The binder covers a surface of ferredoxin made of several strands, the loops around them and a short helical stretch. Ferredoxins are iron-sulfur proteins that carry electrons, and the sequence shown may be one domain of the protein.

Target: MAFQRVGLSTRLFDRRPAVVTWVQGRPVLVARVEGQLYAIEAVCAHMGCVLLTETDGYRAVCPAHGAAYDLRTGALLQPAAVHPERSCGESNLSLPLPTYPARDVDGFLEVDLGG

Starting design, an 88-residue minibinder: NLSANEAYLAYHTLYQLGELMDSKDPEIRAVARRSFIENSASLLKNYGKLSPEVKKAYADELKEVLKVISPDSEDYKIAKELIKIAEQ

The two are predicted to dock like this:
Amino acid sequence: MAFQRVGLSTRLFDRRPAVVTWVQGRPVLVARVEGQLYAIEAVCAHMGCVLLTETDGYRAVCPAHGAAYDLRTGALLQPAAVHPERSCGESNLSLPLPTYPARDVDGFLEVDLGG
Amino acid sequence: NLSANEAYLAYHTLYQLGELMDSKDPEIRAVARRSFIENSASLLKNYGKLSPEVKKAYADELKEVLKVISPDSEDYKIAKELIKIAEQ
């Protein structure tokens, strides 16, 4: 299908480089880097036990395990450390992580999950 | 019934928007409140597997938002309806 309005003002990126939100029931990390919007699957590929919630430039960073992924491609840039603080019972270890088109329409975020 | 990731997502999203709603910048506060209301509507209406604990956390934050927006606003009406949905 097409872009979905996510219900978030892009002015939030004046304050934070990235926000995690729900898009059609899927957790998505959306970031603004150098004036461009990027969206990536927020579930960390390492055992699926925590969300990617922070960024460092073009890197989406897992706060629990230190894994890092490229916001532009979903590629793994840095492997997770072996030190889980949470039990992980489920995993969808798919690399590269899905990325999604994202855009600013009249001050609001839109994301295209493609289906 | 929620997976751990879904509960974590809901709490993290609440935390992120809550922090922005406490911004010292009044324009960011206003935008964050509007965004929180819209995000809450999407979550509460479209993700019916939320645990009672997550629903309560959202209802509690929506009640705090009601304290700072105009009772005559459309956002106020929406937030009240969302609280009812969350407390079901």

All structures and binding effects here are predicted by a model, and none is an experimental finding. Each design is compared with the parent sequence, the best so far. Changes are always in the binder, and the residues they touch belong to the target.

## Design 1

Problem: Thr13, in binder helix 1, has no assignable contacts because the starting design lacks a reliable pose. What does T13R do?

Solution: The design is inferior by the score, and its pose remains uncertain. A long, positive side chain may fit poorly here.

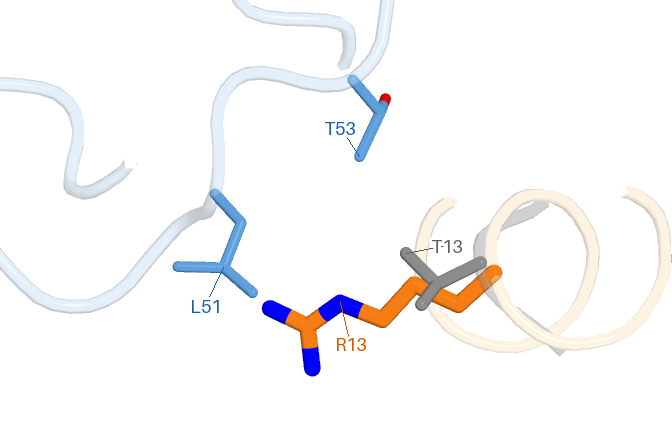
T13R near target Leu51 and Thr53, with the old binder laid onto the new pose; the old side chain is gray, the new one orange and the target blue. Only one of the repeated predictions is pictured each time, with dashes for its possible hydrogen bonds; the text counts only contacts that most of the models share.

## Design 2

Problem: Thr13 still has no known partners. How does the negatively charged T13D fare?

Solution: It brings a predicted loss, again without a dependable pose. Perhaps this position disfavors charge of either sign.

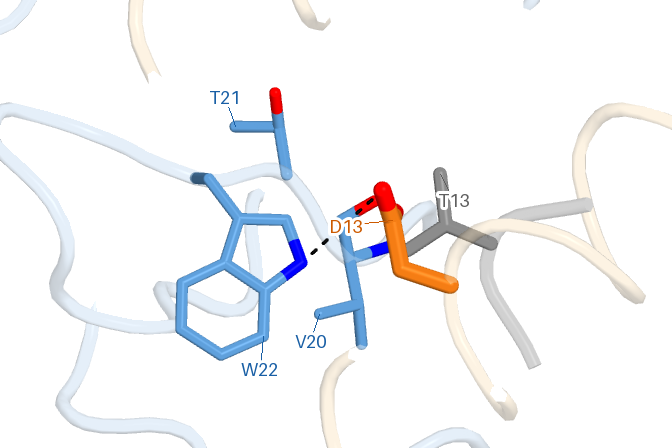
T13D with target Val20, Thr21 and Trp22.

## Design 3

Problem: T13V replaces the same threonine's hydroxyl with a methyl. What follows?

Solution: The modelled interface improves, and T13V is kept. A pose emerges in which Val13 grazes target Val20 and Thr21. A small nonpolar group probably suits this strand, where a charge would be costly to bury.

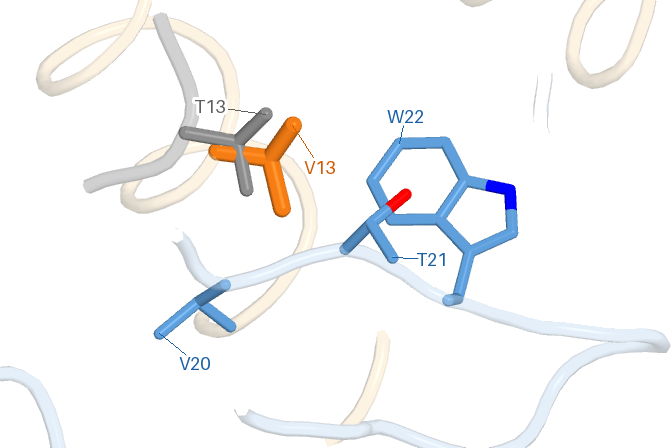
T13V with target Val20, Thr21 and Trp22.

## Design 4

Problem: Binder Gln16 (helix 1) rests on target Val19 and hydrogen-bonds to Val20's backbone. Ser35 (helix 2) rests on Leu8 and bonds to Ser9's backbone, while loop residue Asp25 brushes Arg15. What do Q16F, D25Q and S35N do together?

Solution: The predicted loss is large, and the pose becomes unreliable. Phenylalanine cannot make glutamine's hydrogen bond, and asparagine may be too long for serine's, but no single change can be blamed.

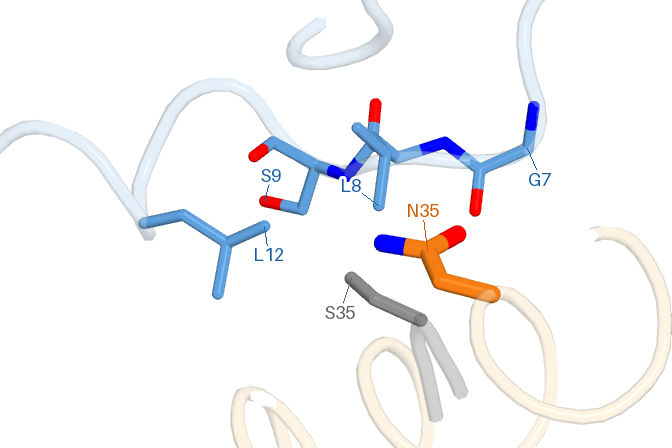
S35N with target Gly7, Leu8, Ser9 and Leu12.

## Design 5

Problem: Leu17, in helix 1, lies against target Leu8. How does L17R compare?

Solution: The modelled interface deteriorates, leaving no trustworthy pose. Arginine likely brings charge into a hydrophobic contact.

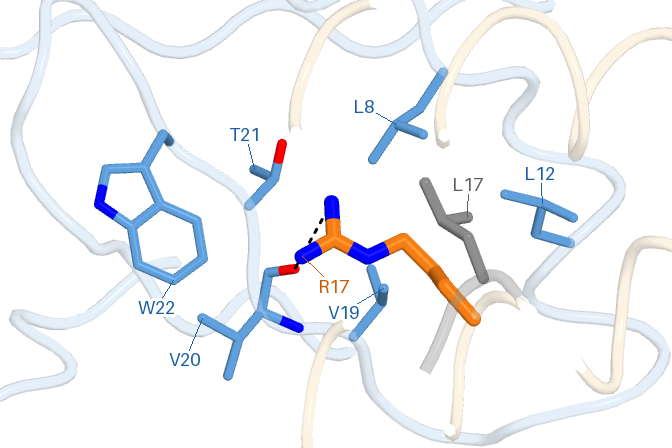
L17R with target Leu8, Leu12 and Val19 through Trp22.

## Design 6

Problem: Leu9, in helix 1, contacts target Pro27 and Leu51. What is the effect of L9Q?

Solution: The score is essentially level, so the parent sequence stays. Gln9 retains both partners and adds Trp22, which binder Tyr47 leaves, while binder Glu27 reaches Arg11. Glutamine's methylenes may substitute for leucine's packing.

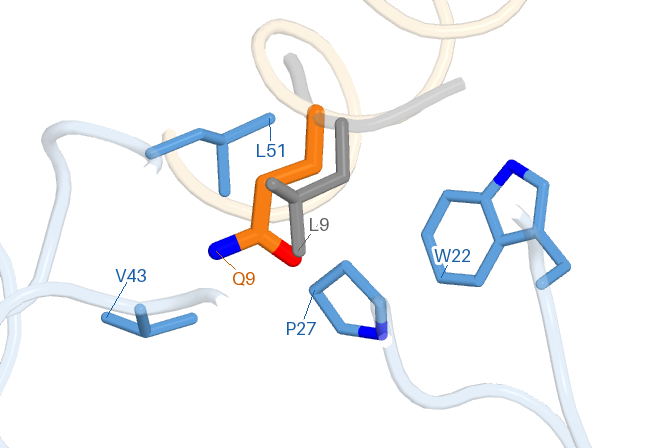
L9Q with target Trp22, Pro27, Val43 and Leu51.

## Design 7

Problem: Val31, in helix 2, sits against target Ser9. What happens with V31A?

Solution: This design is superior by the score and becomes the parent sequence. Ala31 lightly touches target Ser9, Arg11 and Leu12, and binder Glu27 now meets Arg11. Less bulk may let the helix settle closer.

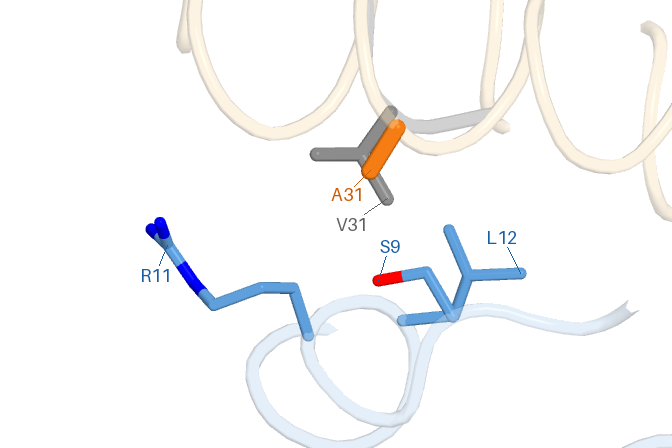
V31A with target Ser9, Arg11 and Leu12.

## Design 8

Problem: Ala4, in the binder's opening loop, has no lasting target contact. Does A4P matter?

Solution: The result is a predicted loss. Pro4 makes no stable contact either, and binder His12 parts from target Leu51. Proline restricts the backbone, but the contacts offer no clear explanation.

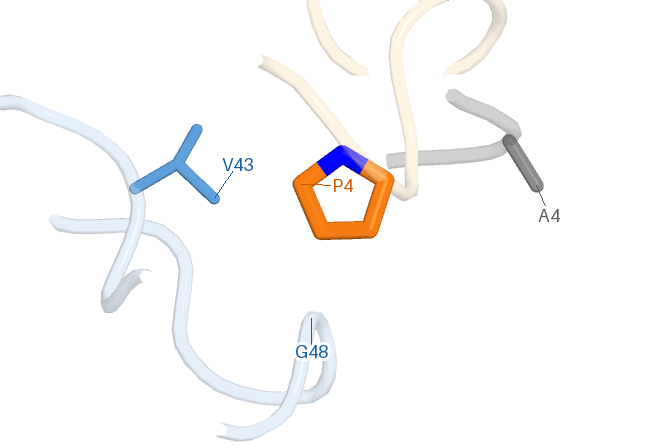
A4P near target Val43 and Gly48, with the old binder laid onto the new pose.

## Design 9

Problem: His12, in helix 1, nestles against target Val20, Leu51 and Thr53. In helix 2, Ala32 skims Leu12 and Leu43 contacts Trp22. How do H12Y, A32Y and L43M fare?

Solution: The modelled interface deteriorates sharply, and no reliable pose remains. Two added tyrosines could crowd the interface, though the three effects cannot be separated.

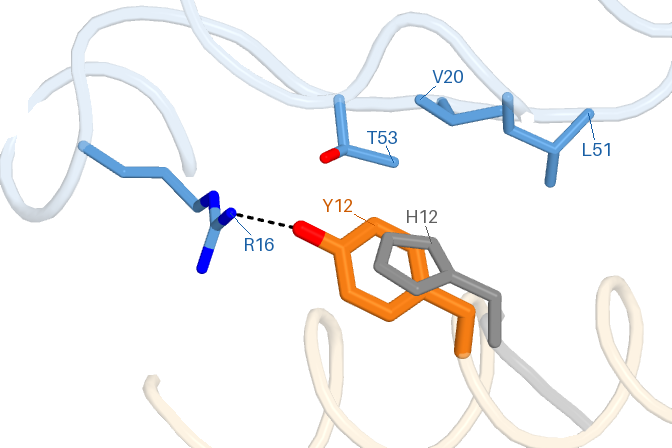
H12Y with target Arg16, Val20, Leu51 and Thr53.

## Design 10

Problem: Ile28, in helix 2, leans on target Arg11. What does I28A do?

Solution: It is inferior by the score. Ala28 only grazes Arg11. Binder Leu9, Ala10 and Leu17 gain contacts, but His12 loses target Leu51 and Leu20 loses Arg16. Isoleucine's bulk probably helps cover the arginine's hydrocarbon stem.

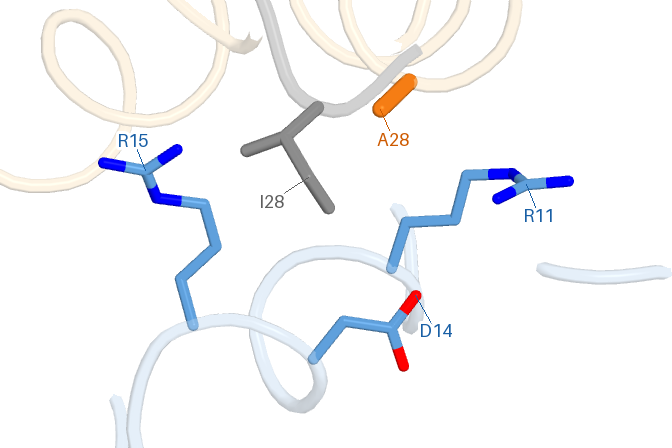
I28A with target Arg11, Asp14 and Arg15.

## Design 11

Problem: Asn39, in helix 2, hydrogen-bonds to target Thr21, while loop residues Ala4 and Leu50 have no regular partners. What comes of A4P, N39T and L50P?

Solution: A predicted gain carries all three forward. Thr39 gives up the hydrogen bond and lies against target Trp22, and neither proline makes steady contact. Binder Leu17 gains Leu8, while His12 loses Leu51. Since A4P alone was unfavorable, the benefit plausibly comes from the other changes or the combination.

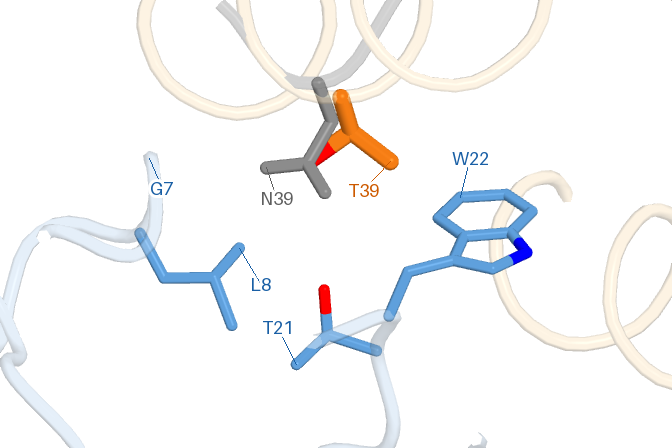
N39T with target Gly7, Leu8, Thr21 and Trp22.

## Design 12

Problem: Ala10, in helix 1, brushes target Trp22, and Ile28 now lightly touches Arg11, Leu12, Asp14 and Arg15. How do A10L and I28S compare?

Solution: The design is far inferior by the score and cannot be placed reliably. Leucine may crowd Trp22, and serine, like alanine earlier, removes nonpolar bulk at position 28. Either could contribute.

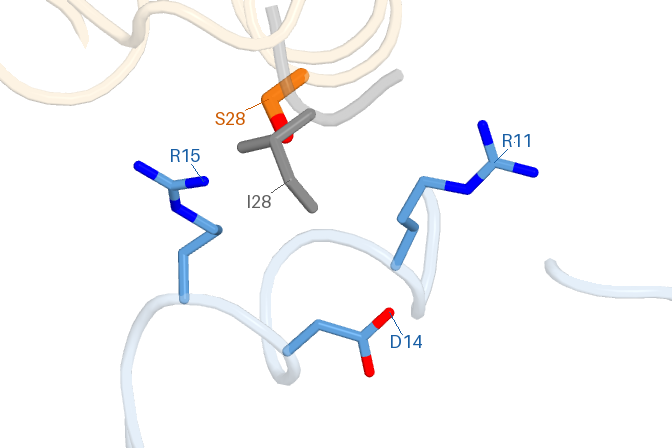
I28S with target Arg11, Asp14 and Arg15.

## Design 13

Problem: Glu38, in helix 2, forms a salt bridge with target Arg5 and rests on Gly7. What follows from E38L?

Solution: This one change causes a large predicted loss and an uncertain pose. Leucine cannot pair with arginine's charge, suggesting that the salt bridge anchors the helix.

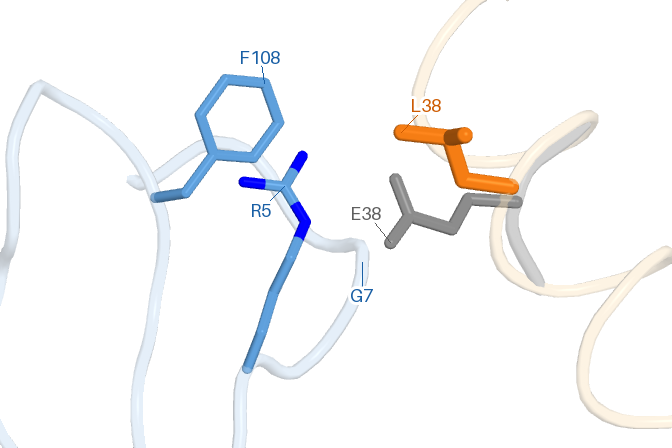
E38L with target Arg5, Gly7 and Phe108, the variant laid onto the earlier design's pose.

## Design 14

Problem: Neither Ala7 in helix 1 nor Asp60 in helix 3 touches the target consistently. What do A7P and D60E do?

Solution: The modelled interface improves, and both are kept, though neither new residue makes lasting contact. Binder Pro4 now meets target Trp22 and Gly25, and His12 regains Leu51. Binder Asn5 leaves Gly48 and Cys49, and Leu9 leaves Val20. Pro7 may reposition the start of the chain, but its effect is not isolated.

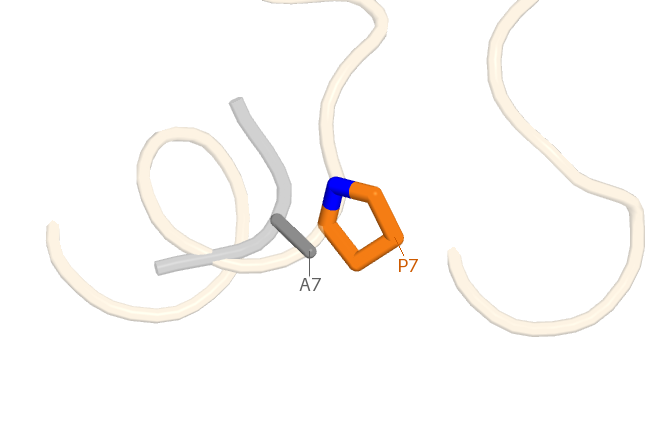
A7P, with no target residue close enough to draw.

## Design 15

Problem: In helix 1, Tyr8 contacts target Leu51, and His12 contacts Val20, Leu51 and Thr53. How do Y8M and H12F fare?

Solution: There is no appreciable predicted change, and the parent sequence stands. Met8 reaches target Cys49, Val50 and Leu51, while Phe12 keeps histidine's partners. This largely nonpolar patch seems to accept either pair.

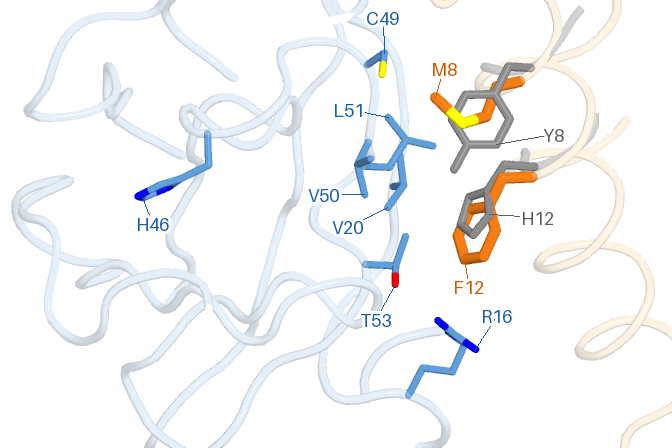
H12F and Y8M with target Val20, Cys49, Val50, Leu51 and Thr53.

## Design 16

Problem: Loop residue Leu2 lies on target Val43 and Leu51. Ala10 skims Trp22, and Leu43 presses against it. What results from L2V, A10L and L43Q?

Solution: The modelled interface deteriorates greatly, with no dependable pose. Shortening Leu2 or making position 43 polar could weaken packing. A10L also appeared in design 12, making it suspect, but it is never tested alone.

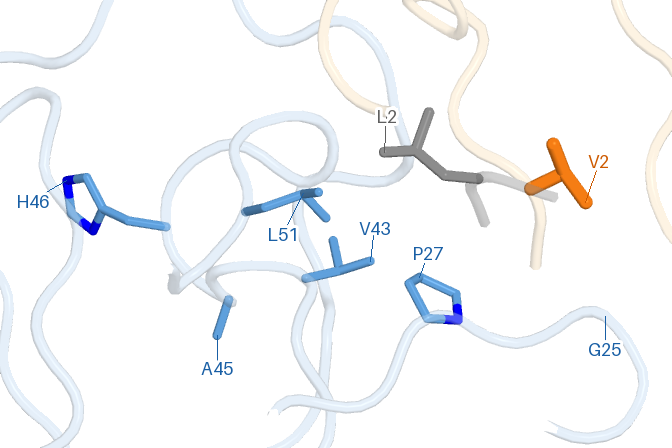
L2V with target Pro27, Val43 and Leu51.

## Design 17

Problem: Terminal Asn1 has no steady partner. In helix 2, Glu38 pairs with target Arg5 and touches Gly7, and Ser42 hydrogen-bonds to Trp22. What do N1Q, E38I and S42V do?

Solution: They produce a large predicted loss. Gln1 stays free, Ile38 keeps only Gly7, and Val42 merely brushes Trp22. Binder Asn5 gains Cys49, but Pro4 loses Trp22 and Gly25, and Ala31 loses Arg11. Removing two polar interactions is a likely cause, consistent with E38L.

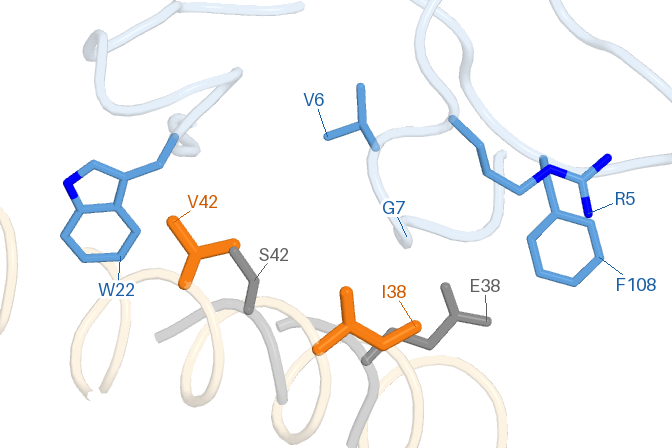
E38I and S42V with target Arg5, Gly7, Trp22 and Phe108.

## What the predictions favor

The best overall is design 14, which carries A4P, A7P, T13V, V31A, N39T, L50P and D60E. It is far superior to the start by the score, and its interface is predicted with confidence.

Final sequence: NLSPNEPYLAYHVLYQLGELMDSKDPEIRAAARRSFIETSASLLKNYGKPSPEVKKAYAEELKEVLKVISPDSEDYKIAKELIKIAEQ

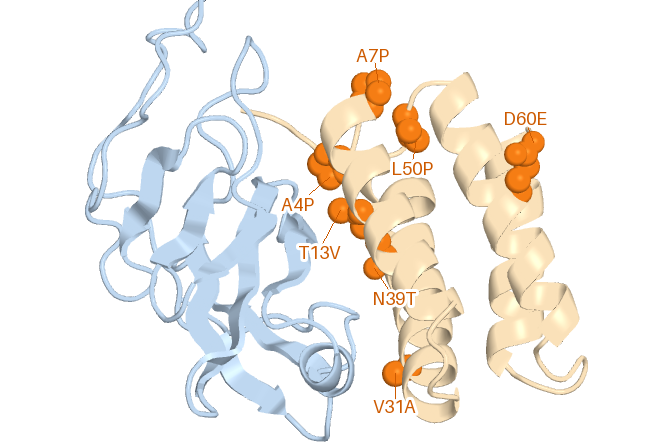
The final complex, with the target pale blue, the binder pale orange and side chains that differ from the start as orange spheres.

The predictions favor mostly nonpolar cover around target Trp22, supplied by binder Pro4, Leu9, Val13, Thr39, Leu43 and Tyr47. Binder Leu2, Tyr8, Leu9 and His12 cover target Leu51. There is some freedom here, since glutamine at position 9 and the Met8/Phe12 pair are tolerated.

The target's arginines favor acidic partners: binder Glu38 for Arg5, Glu27 for Arg11 and Glu19 for Arg16, with only Glu38 tested directly. Binder Gln16 and Ser35 hydrogen-bond to the target backbone and Ser42 to Trp22, although each was changed only alongside other residues.

In the binder, the predictions favor valine at position 13, a small residue at 31 and nonpolar bulk at 28. They argue against charge at 13, arginine at 17, a hydrophobic replacement for Glu38 and, less certainly, leucine at 10.